Nanobody variants against an excisionase family DNA binding domain-containing protein

Target sequence: MDRLQEIMMAAENVTFSKNQSSALVGGRRRLERLAAEKKIAFIKTTDKKNGRWECKGSDVLRYAIPQNYTRA

Starting nanobody, numbered sequentially along the chain: QVQLQESGGGLVQPGGSLRLSCAASGFTSNTLLESWVRQAPGEGREWVSSILVHDGSTYYADSVKGRFTIARDNVKNTLYLLMDSLKSDDTAVYYCARVSTDLFGYSVSWGQGTQVTVSS

This is the structural model for those sequences.
Amino acid sequence: MDRLQEIMMAAENVTFSKNQSSALVGGRRRLERLAAEKKIAFIKTTDKKNGRWECKGSDVLRYAIPQNYTRA
Amino acid sequence: QVQLQESGGGLVQPGGSLRLSCAASGFTSNTLLESWVRQAPGEGREWVSSILVHDGSTYYADSVKGRFTIARDNVKNTLYLLMDSLKSDDTAVYYCARVSTDLFGYSVSWGQGTQVTVSS
């Protein structure tokens, strides 16, 4: 089973918050770009500007970076 | 490296209960979530349940919601799946999985599986 298939199996229907997703993918700017490019699926839980996000866990993990690069 | 070992499977009658365990050995500080995934004979694998380590949030497939409970014992470093009201459709090999962050972003570790058979 390849790496993508493992993520899809292990994290199906799991969601991460915007803050958790941002930390995993290397920053809010990158998260928002990946979401705009439709690489990370998400829903907003409110209609407010900067409302809470629930990001699809398998998508977030697909684009996760090593922890040492989150501050670079 | 984490090693995962499932136990607790067996033969049970419809309506019965089982508790599956998944013991982990090795270092666990980078774990993001743990999951149960099952595979019925002749079928593909089906996600069953997940628990997020950070806040304890739980997720369940619709097919098991209300009947199964995922839980974690942090002291024993053990993941559980409490299965109630078992049906024949629940017959499968049950695997535990652990998703962790590492130098490559993430990794997934799998157990060997434990057989659950629900039969009258």
């Amino acid at each position: 089973m390849d790496r993508l298939q493992e993520i899809m199996m292990a994290a199906e229907n799991v969601t991460f918050s915007k803050n958790q997703s941002s930390a995993l993918v290397g920053g809010r700017r990158r998260l928002e770009r990946l979401a705009a490019e439709k690489k990370i699926a998400f829903i907003k839980t409110t209609d407010k500007k900067n409302g809470r996000w629930e990001c699809k866990g398998s998508d977030v993990l697909r684009y996760a970076i090593p922890q040492n690069y989150t501050r670079a | 490296q984490v090693q995962l070992q499932e136990s607790g499977g067996g033969l049970v009658q419809p309506g019965g209960s089982l508790r599956l365990s998944c013991a982990a050995s090795g270092f666990t500080s980078n774990t993001l979530l743990e999951s149960w995934v099952r595979q019925a004979p002749g079928e593909g694998r089906e996600w069953v349940s997940s628990i997020l380590v950070h806040d304890g949030s739980t997720y369940y497939a619709d097919s098991v919601k209300g009947r199964f409970t995922i839980a974690r014992d942090n002291v024993k470093n053990t993941l559980y799946l409490l299965m109630d009201s078992l049906k024949s459709d629940d017959t499968a090999v049950y695997y535990c999985a652990r998703v962790s962050t590492d130098l490559f972003g993430y990794s997934v570790s799998w157990g060997q599986g434990t057989q659950v058979t629900v039969s009258s």

All structures and binding outcomes described here were predicted by a model, not measured.

The first mutant, Y59V/D102V/F104I, was less likely to bind, by the model, than the starting nanobody, which remained the template for further edits. In CDR2, Val59 still lay against target Val14 but lacked the hydrogen bond from Tyr59 to the target's Thr15 backbone. That loss may have contributed, since the two CDR3 edits altered contacts little.

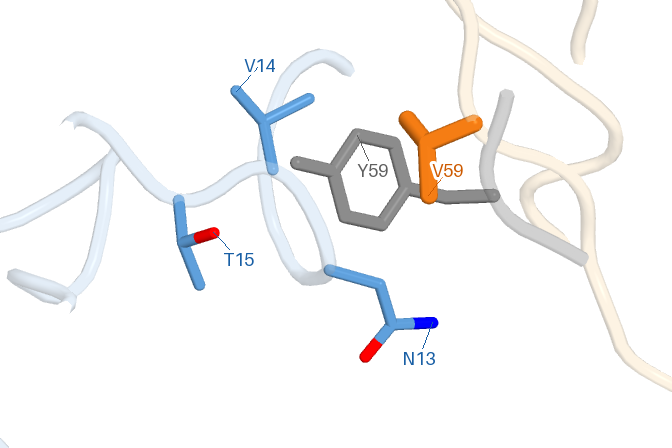
Y59V beside target Val14 and Thr15, with the old side chain gray, the new one orange and target residues blue. The close-ups each come from a single predicted structure, whose polar contacts are dashed; the text counts only contacts that most of the models share.

L32I/Y59T/V108K was expected to hurt greatly, and the model could not place the nanobody reliably. Leu32 in CDR1 had rested on target Leu24, and Val108 in CDR3 on target Glu6. Lysine might complement that glutamate's charge, but the site perhaps had no room for anything larger than valine.

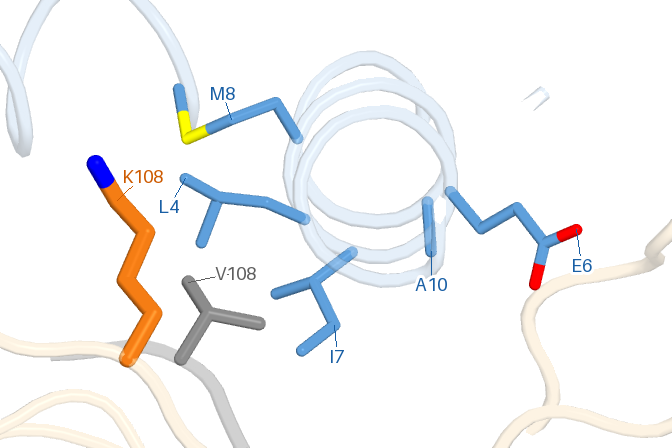
V108K near target Glu6, Ile7 and Ala10.

With L32M/L33Y/A97K/V108Y, predicted binding became far less likely, and no dependable complex emerged. Binder Leu33 had met target Phe16, while binder Ala97 had grazed target Ala10. Larger, more polar side chains may have crowded this mostly nonpolar surface.

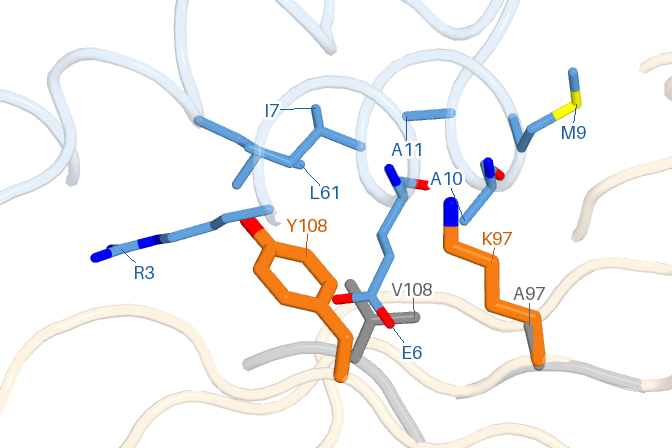
V108Y and A97K laid onto the template's pose, near target Glu6 and Ala10.

S35M/L52M/F104I/G105W was expected to hurt badly, leaving the binding mode uncertain. Methionine lacks the hydroxyl with which binder Ser35 could bond to the target's Ala10 backbone. Tryptophan also added bulk where binder Gly105 had skirted target Arg3 and Pro66.

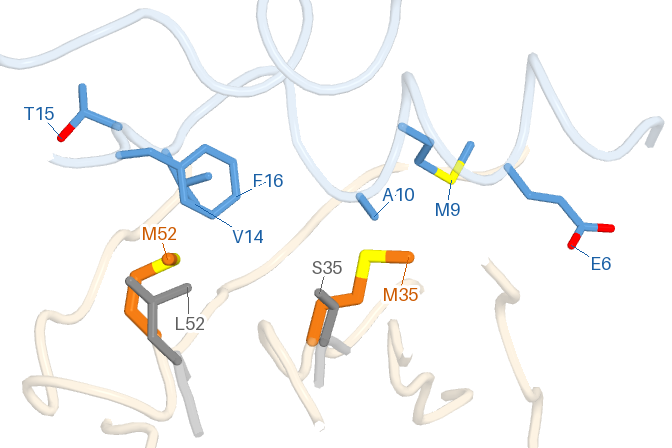
L52M and S35M near target Ala10, Val14 and Phe16.

The model rated L33Y/G105L/V108L much less likely to bind and gave it no trustworthy orientation. Each edit enlarged a residue already close to the target, so crowding was plausible, though no single edit could be blamed.

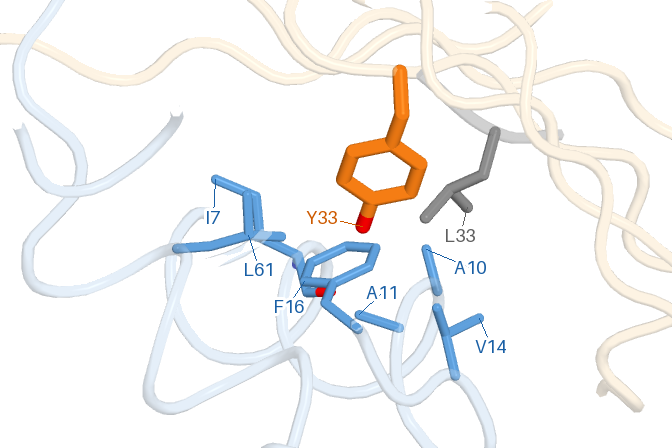
L33Y among target Ala11, Val14, Phe16 and Leu61.

S50W/D55H/Y106F/V108R was expected to hurt severely, and its contacts could not be assigned. Ser50 in CDR2 had, like binder Ser35, hydrogen-bonded to the target's Ala10 backbone, an approach probably too close to admit tryptophan.

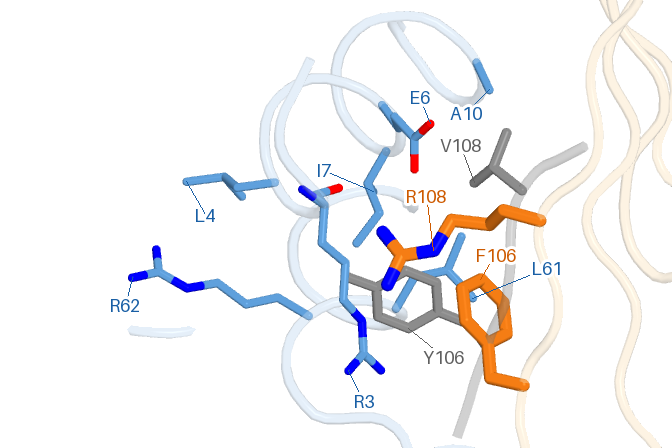
Y106F and V108R laid onto the template's pose, near target Arg3, Glu6 and Ile7.

S35W/Y59I/F104M/G105R made binding far less likely, by the model, which found no convincing arrangement. The edits at binder positions 35 and 59 replaced side chains that had bonded to the target backbone, and Arg105 may have brought a like charge near target Arg3.

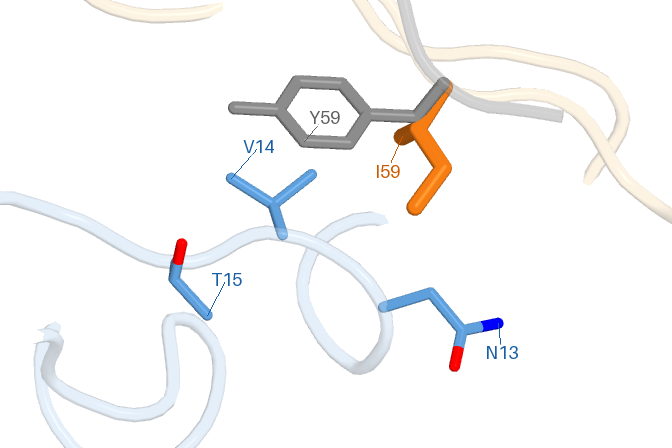
Y59I beside target Asn13, Val14 and Thr15.

T31V/F104N/Y106V was expected to help, and became the template. In CDR3, Tyr106 had lain across target Arg3, Ile7 and Leu61. Val106 kept the Ile7 contact, and its backbone took over the bond to Arg3 from binder residue 104. Binder Leu52 also reached target Phe16. Neither Val31 nor Asn104 held a steady contact with the target, and the smaller CDR3 residues may have let the loop settle differently.

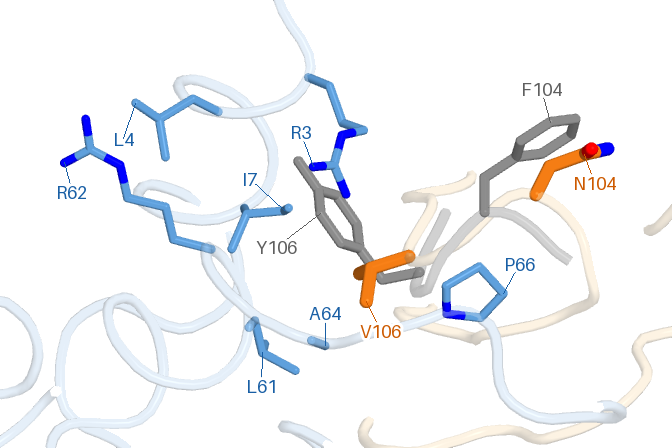
Y106V and F104N near target Arg3, Ile7 and Leu61.

On this template, E34D/T101A/V106Y was expected to hurt considerably. The restored Tyr106 lay against target Leu24 and Ala64, giving up Ile7 and the bond to Arg3. Binder Ala101 lost threonine's contact with target Gln67, and binder Asp102 and Leu103 lost their holds on target Gln67 and Asn68, suggesting that CDR3 had shifted.

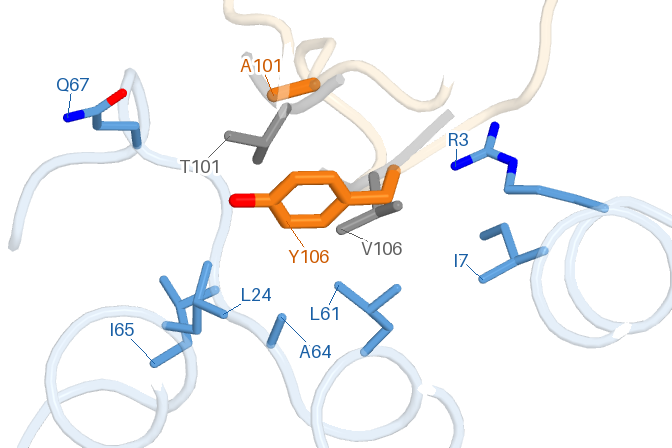
V106Y and T101A with target Ile7, Leu24, Ala64 and Gln67.

For L33Y/L52D/D102G, binding was far less likely, by the model, and no reliable complex formed. Binder Leu52 had covered target Val14 and Phe16, a nonpolar patch where burying aspartate would probably be costly. Tyrosine again enlarged binder position 33, and glycine may have loosened the CDR3 backbone where Asp102 had bonded to target Gln67.

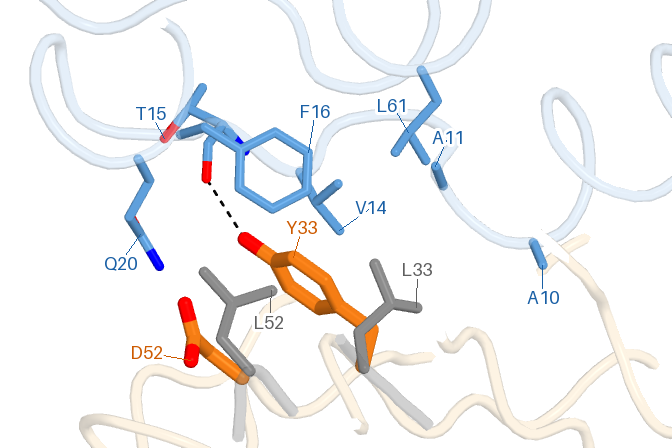
L33Y and L52D near target Ala11, Val14 and Phe16.

N30S/L103I/G105E/V106L was expected to hurt a great deal. Binder Leu106 exchanged target Arg3 and Ile7 for Leu61 and Ala64, while binder Ile103 lost leucine's packing against target Asn68 and Tyr69. Hydrophobic character alone apparently did not preserve the loop's fit, although the charge added at binder position 105 may also have mattered.

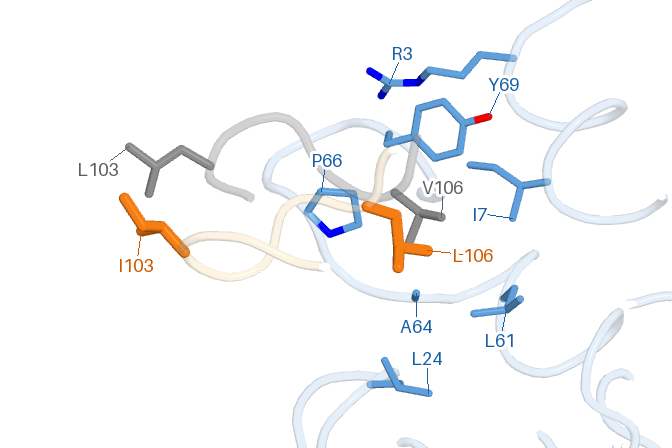
V106L and L103I with target Ile7, Leu61, Ala64 and Tyr69.

L32W/L52V/Y59S/V106T was more likely to bind, by the model, and all four edits passed into the template. Where binder Leu32 had met only target Leu24, the broad ring of Trp32 also reached Leu61, Ala64 and Gln67. Binder Thr106, similar in shape to valine, kept the contacts with target Arg3 and Ile7. It also lay against target Leu61 and hydrogen-bonded to its backbone, which valine's side chain could not do. These gains seemingly outweighed several losses: binder Val52 no longer covered target Val14, binder Ser59 made no bonds to target Thr15, and CDR3 released target Gln67 and Asn68.

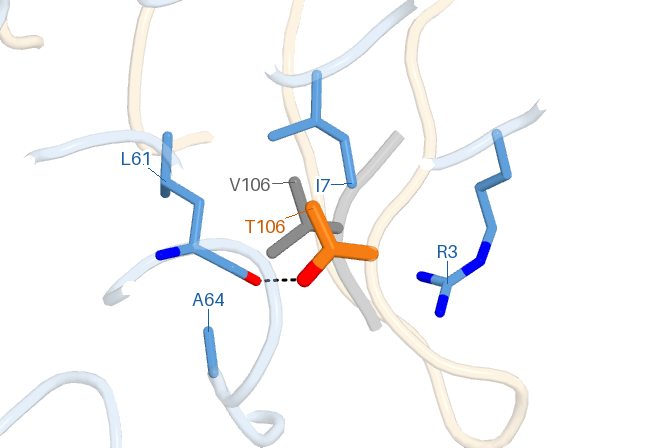
V106T among target Arg3, Ile7, Leu61 and Ala64.

W32F/L33W/S35L, confined to CDR1, was expected to hurt heavily, and the nanobody's position became uncertain. Phenylalanine offered a smaller ring than binder Trp32, while tryptophan may have overfilled the space that binder Leu33 had occupied beside target Ala11 and Val14. Leucine's side chain could not replace the bond from binder Ser35 to the target's Ala10 backbone.

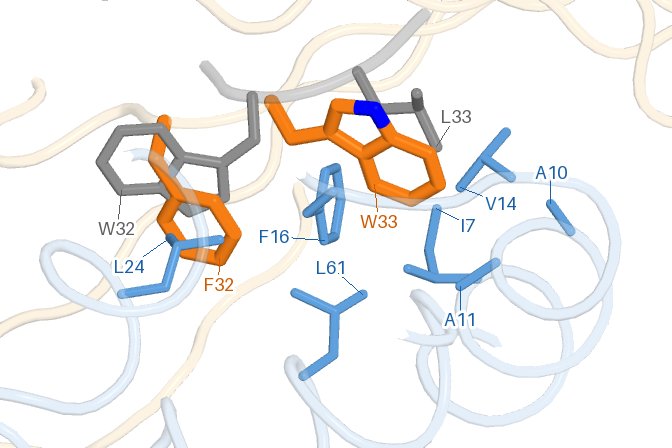
L33W and W32F near target Ala11, Val14, Phe16, Leu24 and Leu61.

By the model, W32L/H54I/T101R/T106L was much less likely to bind. Binder Leu32 retained only target Leu24 of tryptophan's partners, and binder Leu106 lost the hydrogen bonds to target Arg3 and Leu61. There were new contacts as well, as binder Arg101 bonded to the target backbone at Ala23 and Ile65, and binder Ile54 met target Gln20. These apparently did not make up for the losses at positions 32 and 106.

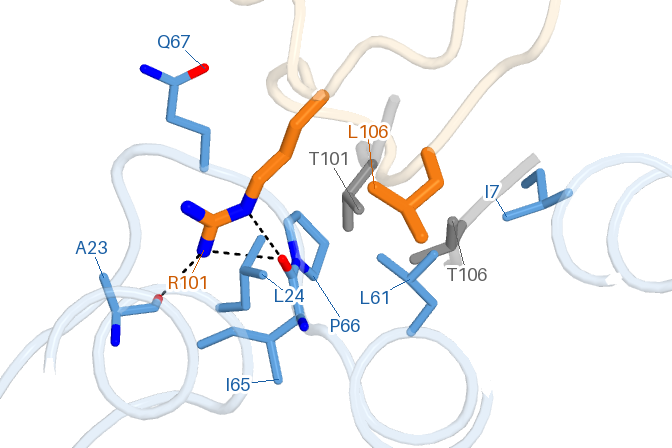
T101R and T106L with target Ile7, Ala23, Leu61 and Ile65.

V31T/V52L/H54L was expected to help, and was carried forward as the template. Binder Val52 had rested on target Phe16 alone, whereas the longer Leu52 extended to Gln20 and Leu24. Binder Leu54 brushed target Gln20, Ala23 and Leu24, and binder Thr31 only grazed target Gln67. In CDR1, Trp32 gained a hydrogen bond to the target's Ile65 backbone, and Leu33 traded target Val14 for Phe16 and Leu61. Together the edits probably improved the fit over the target's nonpolar patch.

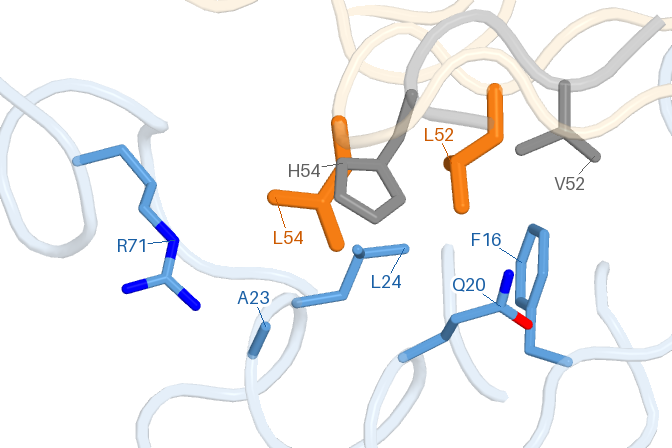
V52L and H54L beside target Phe16, Gln20, Ala23 and Leu24.

N30D/L33T/L52V left the nanobody less likely to bind, by the model. Binder Asp30 formed hydrogen bonds with target Gln67 and Asn68, where asparagine had made only glancing contact with that loop. However, binder Thr33 lost leucine's close packing on target Ala11, Phe16 and Leu61, and binder Val52 withdrew from target Gln20 and Leu24. Binder Trp32 and Trp47 also lost their bonds to the target backbone. The new polar contacts seemed to be worth less than the fit that was given up.

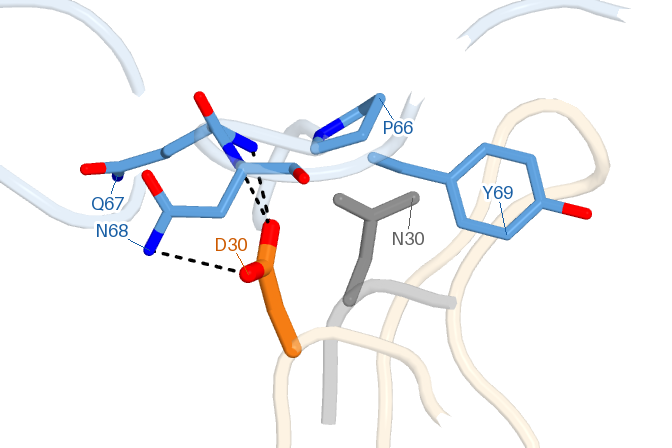
N30D beside target Pro66, Gln67 and Asn68.

N30I/N104Q/V108W was expected to hurt sharply, and yielded no credible binding mode. Binder Val108 had sat against Glu6 and Ile7 on a target helix, probably leaving too little room for tryptophan. Binder Asn104 had bonded to target Arg3 through its backbone, so that contact did not explain any cost of glutamine.

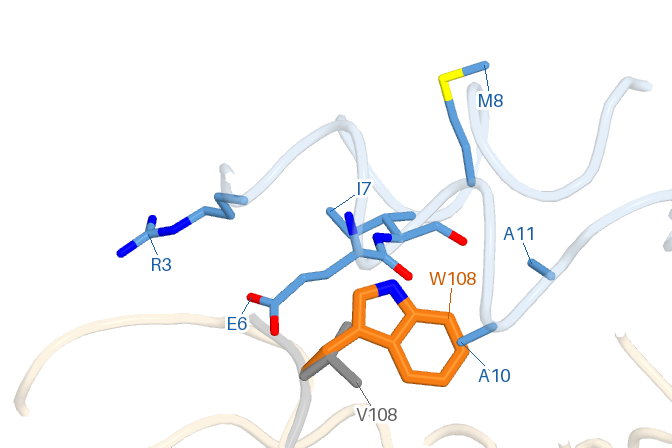
V108W laid onto the template's pose, near target Glu6, Ile7 and Ala10.

With T31S/T106R/V108I, the model made binding far less likely and could not settle on a complex. Arginine was probably too long for the place of binder Thr106 against target Ile7 and Leu61, and may have been repelled by target Arg3. Isoleucine added only one carbon at binder position 108, and its share in the result could not be separated.

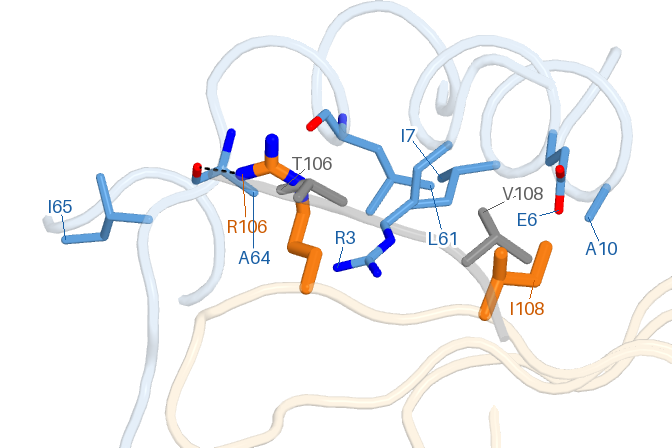
T106R and V108I near target Arg3, Glu6, Ile7 and Leu61.

The best design overall was the template produced by V31T/V52L/H54L, which was far more likely to bind, by the model, than the starting nanobody. Because positions 31 and 52 had returned to their original residues, it differed from the start by L32W/H54L/Y59S/F104N/Y106T.

Final nanobody: QVQLQESGGGLVQPGGSLRLSCAASGFTSNTWLESWVRQAPGEGREWVSSILVLDGSTSYADSVKGRFTIARDNVKNTLYLLMDSLKSDDTAVYYCARVSTDLNGTSVSWGQGTQVTVSS

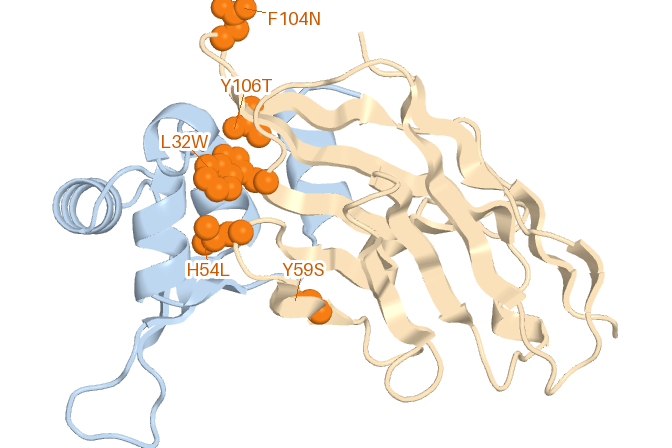
The whole final complex, with the target pale blue, the binder pale orange and the side chains that differ from the start as orange spheres.

The predictions favored a binder that covered the target's nonpolar surface at Ile7, Phe16, Leu24 and Leu61 while hydrogen-bonding to the nearby backbone. On the nanobody, this meant the large ring of tryptophan at position 32, leucines at 33 and 52, and a small branched residue at 106, where threonine could also bond to target Leu61. Binder Ser35 and Ser50 supplied compact polar groups for the target's Ala10 backbone, and Val108 fitted against target Glu6 and Ile7. The framework residues Val37, Arg45, Trp47 and Trp110, which were never edited, met the target between Glu6 and Val14.

The predictions disfavored mutants with aromatic residues at binder position 33, bulky replacements for Ser35, Ser50 or Gly105, a charge at 52, long or aromatic side chains at 106, or anything larger than valine at 108. Every mutant combined several edits, so these preferences were inferred from the pattern across the series. In that pattern, added hydrogen bonds did not rescue predicted binding when the packing around target Leu24 and Leu61 was weakened.